Engineer: The binder covers a surface where a strand near the target's N terminus lies among helices, with nonpolar patches bordered by charged side chains. The target is a type II toxin-antitoxin system RelE/ParE family toxin from Sessilibacter corallicola.

Its sequence is: MDSSPAYILTSTAERDFRNAKRWSNKRWGKEQTRFYFKELDKAANYIAENHESIARKDYLTGSTGLGVYPAKEHYIIYISVDRKTIIIVALIRQSCDVPAILEANNFRISREIAEIRTLLRSEDTTDVM

The starting 68-residue minibinder is: DRERIVRLLRRYGGRNPERQRRILEDPAVFDRFAEAYRYVRRRSSGRRSPSALQLLSQALLAIQIADD

How do they fit together?

Analyst: Binder helix 4 lies along the target strand from Ala6 to Leu9, and the binder's tail reaches target Lys21 and Phe37. All structures and outcomes here are computed, not measured.

Engineer: Call the best design so far the reference, and build each round on it. If the binder carries the swap Q64R, does binding get stronger?

Analyst: No, it is predicted to weaken. In the binder's tail, Gln64 rests against target Lys21 and Phe37, and its backbone hydrogen-bonds to that lysine. With arginine, no reliable pose emerges, perhaps because it brings a positive charge beside another.

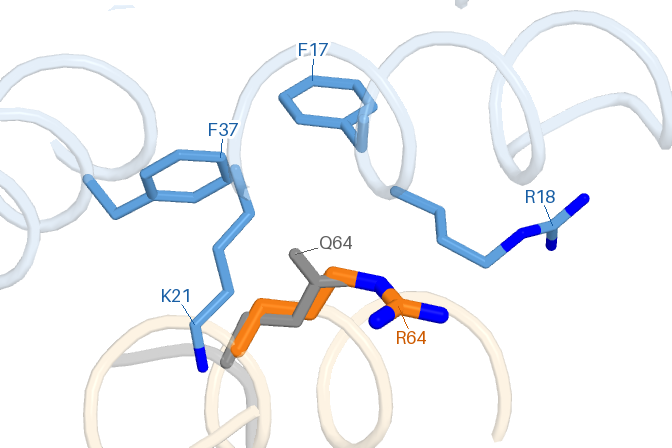
Q64R is shown with the old side chain gray, the new one orange, and target Phe17, Arg18, Lys21 and Phe37 blue. Each close-up shows one of several predicted models, with close polar atoms joined by dashes; the description keeps to bonds found in a majority of the models.

Engineer: Is A52R better, worse or the same?

Analyst: About the same, by prediction. This helix 4 position hydrogen-bonds to target Glu123 through its backbone, which arginine can do as well as alanine. The side chain trades contact with target Val128 for contact with Glu123. The starting design remains the reference.

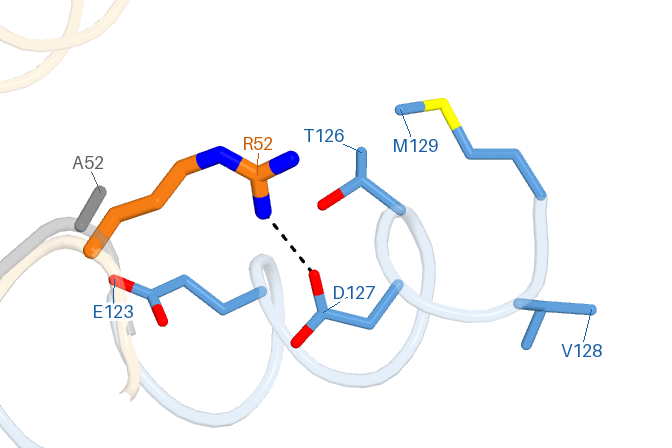
A52R is shown with target Glu123, Asp127 and Val128.

Engineer: Should R19Q be considered a downgrade?

Analyst: No, a predicted upgrade, and it becomes the reference. In binder helix 2, Arg19 gives up a salt bridge to target Glu14, and glutamine settles against target Arg18. A neutral side chain may be more comfortable beside that positive charge. Binder Arg43 also gains a salt bridge to target Asp41, while helix 1 loses contacts, so the cause may not be local.

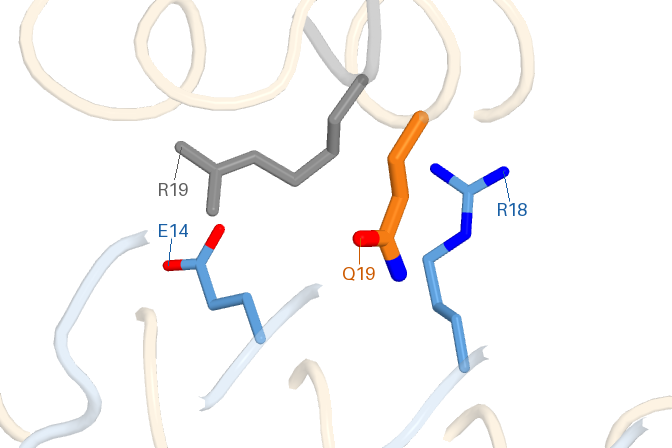
R19Q is shown with target Glu14 and Arg18.

Engineer: Assume R48Y is introduced. Is binding predicted to drop?

Analyst: Yes, sharply. Binder Arg48 sits in the loop before helix 4 and only grazes target Asp2, yet the tyrosine variant cannot be placed with confidence. That faint contact does not explain so large a loss.

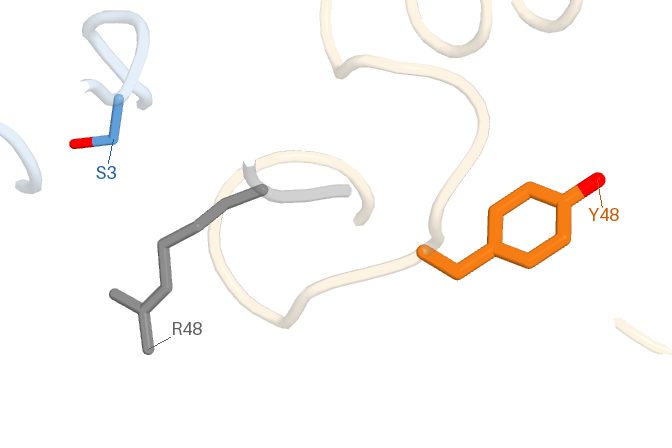
R48Y is overlaid on the earlier pose near target Ser3.

Engineer: Would E18R make a stronger or a weaker candidate?

Analyst: Neither; it is modelled as equivalent. At this helix 2 position, neither side chain keeps a lasting contact with the target, which probably explains why reversing the charge matters little. The swap is not kept.

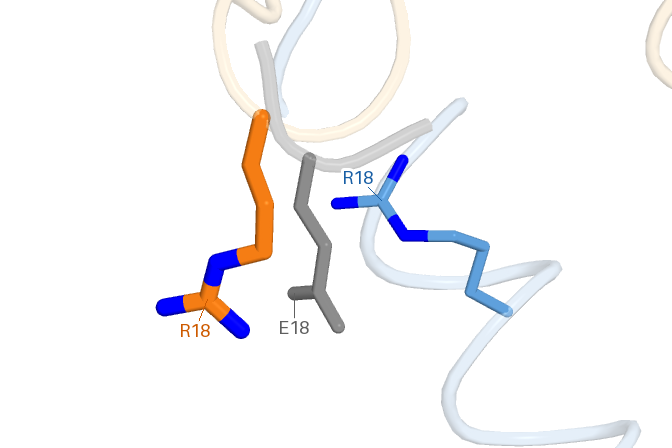
The binder swap E18R is shown with target Arg18.

Engineer: With L53Q and D67Q together, does binding strengthen?

Analyst: No, it is predicted to weaken greatly, leaving no dependable pose. Leu53 in binder helix 4 nestles among target Ile8, Leu119 and Leu120, a greasy patch that should suit glutamine poorly. But the tail swap also removes the charge behind binder Asp67's salt bridge to target Lys21, so this round cannot divide the blame.

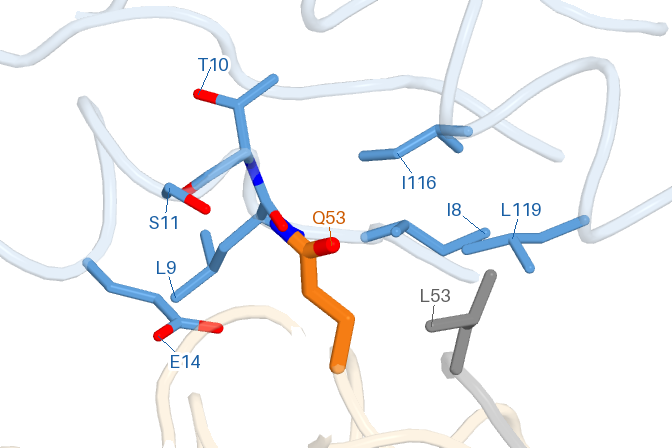
L53Q is overlaid on the earlier pose with target Ile8, Ile116 and Leu119.

Engineer: Is R47H with Q54W better, worse or the same?

Analyst: Far worse in the prediction, and the binder's placement becomes uncertain. Its loop residue Arg47 only brushes target Asp2, while Gln54 in its helix 4 lies against target Ala6. Tryptophan may be too bulky beside the strand, though neither swap is isolated.

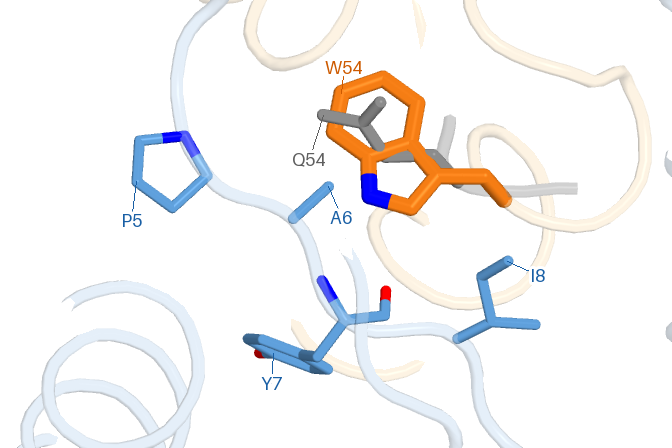
Q54W is shown with target Pro5, Ala6, Tyr7 and Ile8.

Engineer: Does R15H count as a downgrade?

Analyst: Yes, a predicted downgrade. In the loop after binder helix 1, Arg15 hydrogen-bonds to the backbone of target Leu9 and forms a salt bridge with target Glu14. Histidine instead hydrogen-bonds to that glutamate and leans on target Ile116 and Leu119. Binder Gln58 also loses its bond to the backbone of target Tyr7. The new contacts apparently fail to make up for the lost grip on the strand.

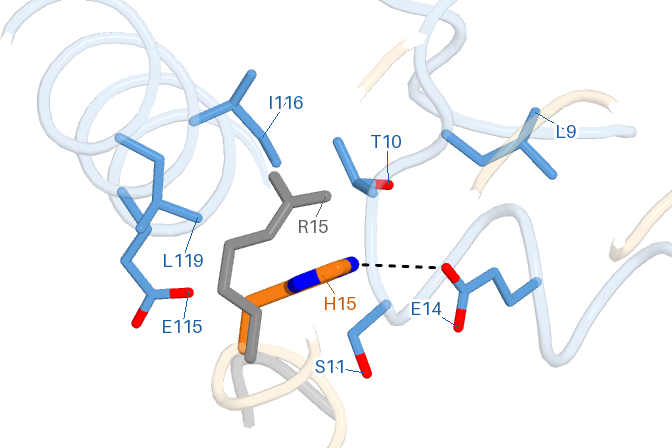
R15H is shown with target Leu9, Glu14, Ile116 and Leu119, the old binder overlaid on the new pose.

Engineer: Suppose L61H and Q64Y go in. Is binding expected to fall?

Analyst: Yes, steeply, with no convincing pose left. Leu61 in binder helix 4 meets target Tyr7, Phe17, Phe37 and Asp41. Polar histidine may fit that largely aromatic pocket badly, and tyrosine in the tail may crowd target Lys21 and Phe37. Either could be responsible.

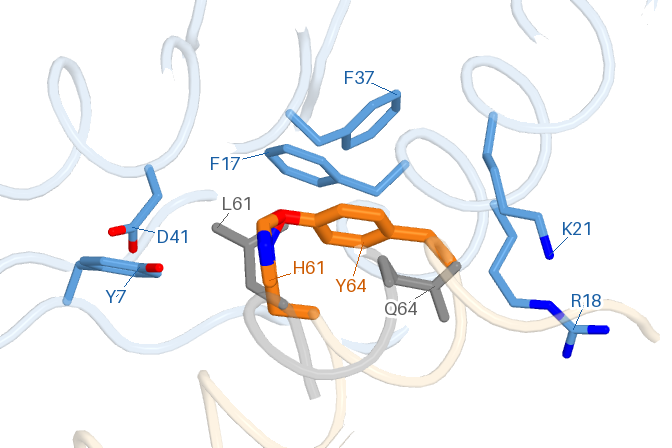
L61H and Q64Y are shown with target Tyr7, Phe17, Lys21 and Phe37.

Engineer: Do N16Y, Q54F and S57T together make a stronger or a weaker candidate?

Analyst: Much weaker, the prediction suggests, and the pose is unresolved. Binder Asn16, in a loop, hardly reaches target Glu14 and Arg18. By contrast, binder Gln54 and Ser57 lie directly on the strand, with the serine hydrogen-bonded to the backbone of target Leu9. Extra bulk there could unseat helix 4, but three simultaneous swaps leave the cause open.

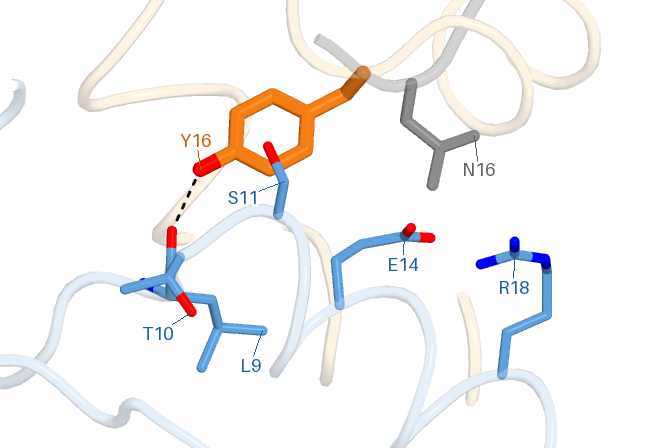
N16Y is shown with target Leu9, Ser11, Glu14 and Arg18.

Engineer: Would binding get stronger with A52S?

Analyst: No, it is predicted to stay about the same. Serine keeps the backbone bond to target Glu123 and adds one from its hydroxyl, but neighbouring binder Leu53 loses its own bond to that glutamate. The changes may cancel, and the reference keeps alanine.

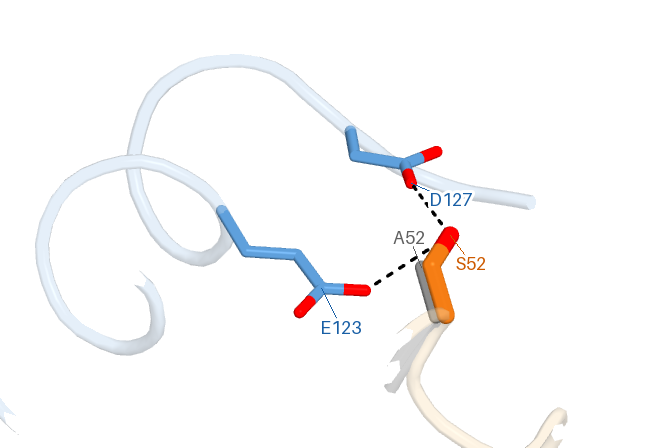
A52S is shown with target Glu123 and Asp127.

Engineer: How does S57E compare: better, worse or the same?

Analyst: Far worse, as computed. Binder Ser57 fits against target Ile8 and Leu9 and bonds to the strand's backbone. Glutamate yields no trustworthy pose, plausibly because it is longer, charged and unable to donate a hydrogen bond as a hydroxyl can.

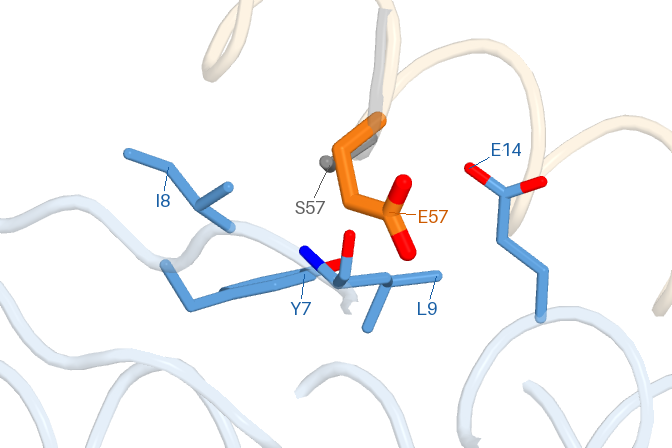
S57E is overlaid on the earlier pose with target Tyr7, Ile8, Leu9 and Glu14.

Engineer: Is A52S with L53N a downgrade?

Analyst: Yes, a large predicted one, with no settled pose. Since A52S alone is neutral, suspicion falls on L53N. Short, polar asparagine probably cannot replace leucine against target Ile8, Leu119 and Leu120, a reading that also fits the round with glutamine there.

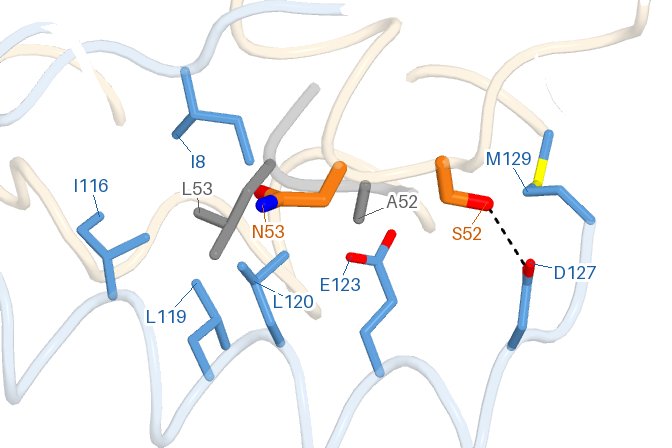
L53N and A52S are shown with target Ile8, Leu119, Leu120 and Glu123.

Engineer: Assume D68N is introduced. Does predicted binding drop?

Analyst: No, it stays level. The binder's terminal Asp68 only skims target Lys30, and asparagine finds no stable partner, so there seems little to lose. The reference still carries only R19Q.

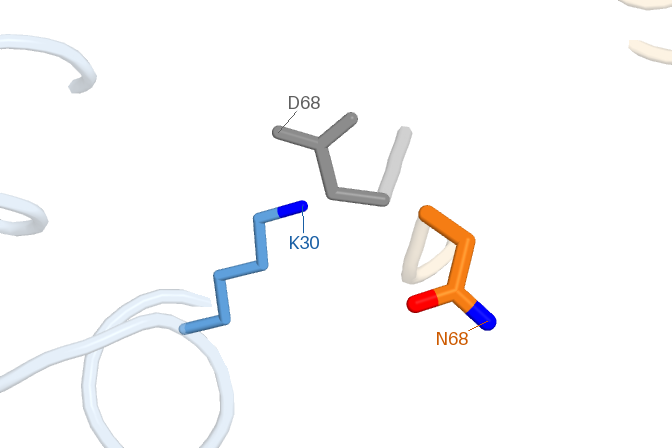
D68N is shown with target Lys30.

Engineer: Would N16Y alone be a stronger or a weaker candidate?

Analyst: Much stronger, by prediction, and it joins the reference. Where asparagine scarcely makes contact, tyrosine spreads across target Leu9, Ser11 and Glu14 and hydrogen-bonds to the Leu9 backbone. Binder Arg15 gives up its bonds there, turning to target Glu115 for a salt bridge and to Leu119 for packing. The ring and hydroxyl seem to let this loop cover more surface while still holding the strand. The earlier triple's loss therefore probably comes from Q54F, S57T or both.

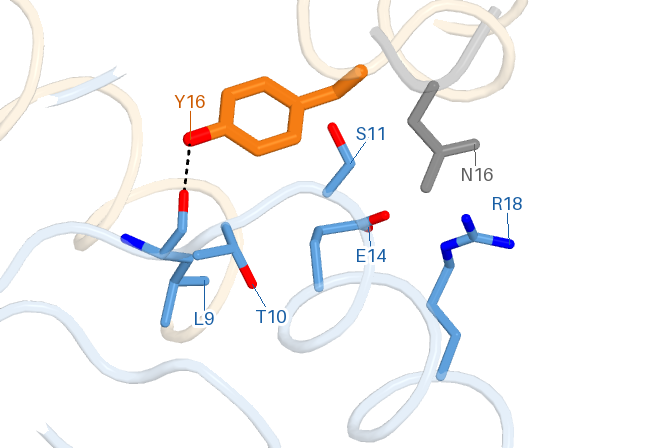
N16Y is shown with target Leu9, Thr10, Ser11 and Glu14.

Engineer: If the binder also carries I65Q and A66S, does binding get stronger?

Analyst: Yes, it is predicted to, and both are carried forward. In the tail, glutamine preserves isoleucine's contacts with target Phe37 and Lys38. Binder Ala66 has no consistent partner, whereas serine bonds to target Lys21 through its backbone. Binder Tyr12 also gains packing against target Glu123. A more polar tail may suit this charged border, but neither swap can take sole credit.

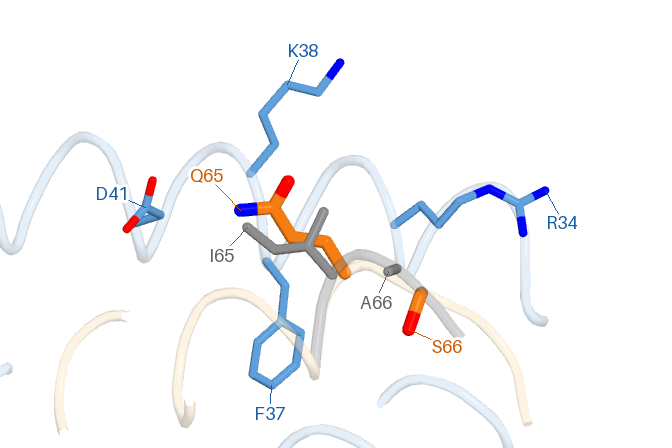
I65Q and A66S are shown with target Arg34, Phe37, Lys38 and Asp41.

Engineer: Is L60F better, worse or the same?

Analyst: Worse in the model, so leucine stays. Both side chains reach from helix 4 to target Glu14. Binder Tyr12 loses its packing against target Glu123 while other contacts appear, so the contacts offer no clear explanation.

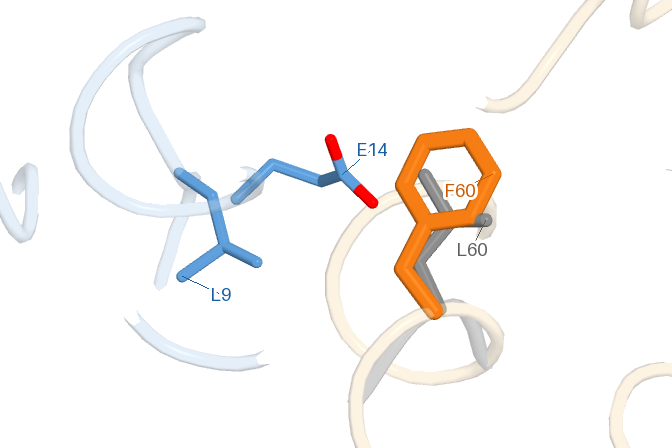
L60F is shown with target Leu9 and Glu14.

Engineer: Should Y12H, R15P and Q64D together be considered a downgrade?

Analyst: No, a predicted upgrade, and the new reference. In helix 1, histidine still touches target Glu123, without tyrosine's hydrogen bond. Proline forfeits arginine's salt bridge to target Glu115 but retains the backbone bond to target Ser11 and the packing against Ile116 and Leu119. Binder Asp64 leaves target Lys21 and Phe37 for a salt bridge with Lys30, consistent with this region preferring a negative charge to the earlier arginine. The pose also shifts: binder Glu18 meets target Arg18, while binder Leu61 and Gln65 leave target Phe37. The gain cannot be assigned to any one swap.

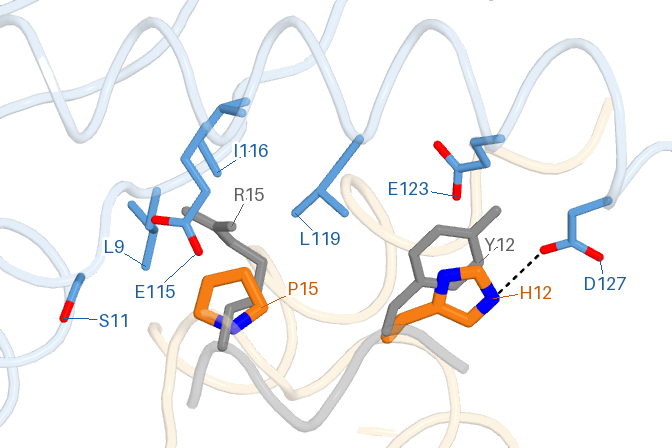
R15P and Y12H are shown with target Ser11, Ile116, Leu119 and Glu123.

Engineer: Which design comes out best overall?

Analyst: The one carrying Y12H, R15P, N16Y, R19Q, Q64D, I65Q and A66S. It is predicted to bind far better than the start, and its interface is modelled with confidence.

Its sequence is: DRERIVRLLRRHGGPYPEQQRRILEDPAVFDRFAEAYRYVRRRSSGRRSPSALQLLSQALLAIDQSDD

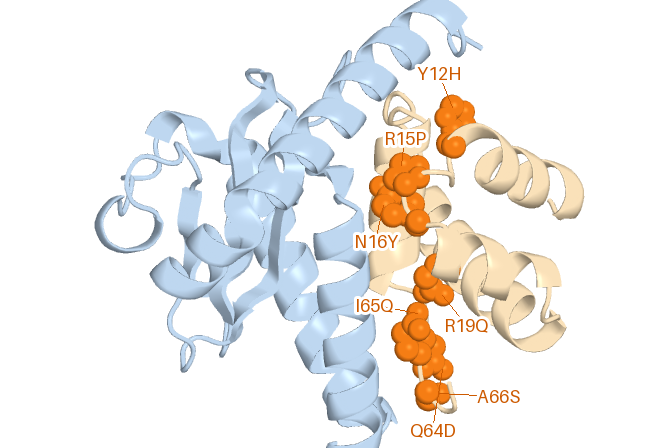
The whole final complex shows the target in pale blue and the binder in pale orange, with side chains that differ from the start as orange spheres.

Engineer: So what does this target want from a binder?

Analyst: The predictions favor a helix fitted closely to the target strand. That means nonpolar binder Leu53 against target Ile8, Leu119 and Leu120, small binder Ser57 bonding to the backbone of target Leu9, and binder Leu61 against target Tyr7 and Phe17. Tyrosine at binder position 16 adds both packing and a hydrogen bond to the strand, and is the clearest single gain. They also favor neutral glutamine at binder position 19 and, on evidence from combined swaps, a polar, acidic tail beside target Lys21, Arg22 and Lys30.

On the binder, they argue against polar replacements at 53, glutamate at 57, phenylalanine at 60, arginine at 64, tyrosine at 48 and, at least beside Asn16, histidine at 15. Large aromatics at 54 or 64, threonine at 57 and histidine at 61 are also suspect, though each appears only alongside other swaps.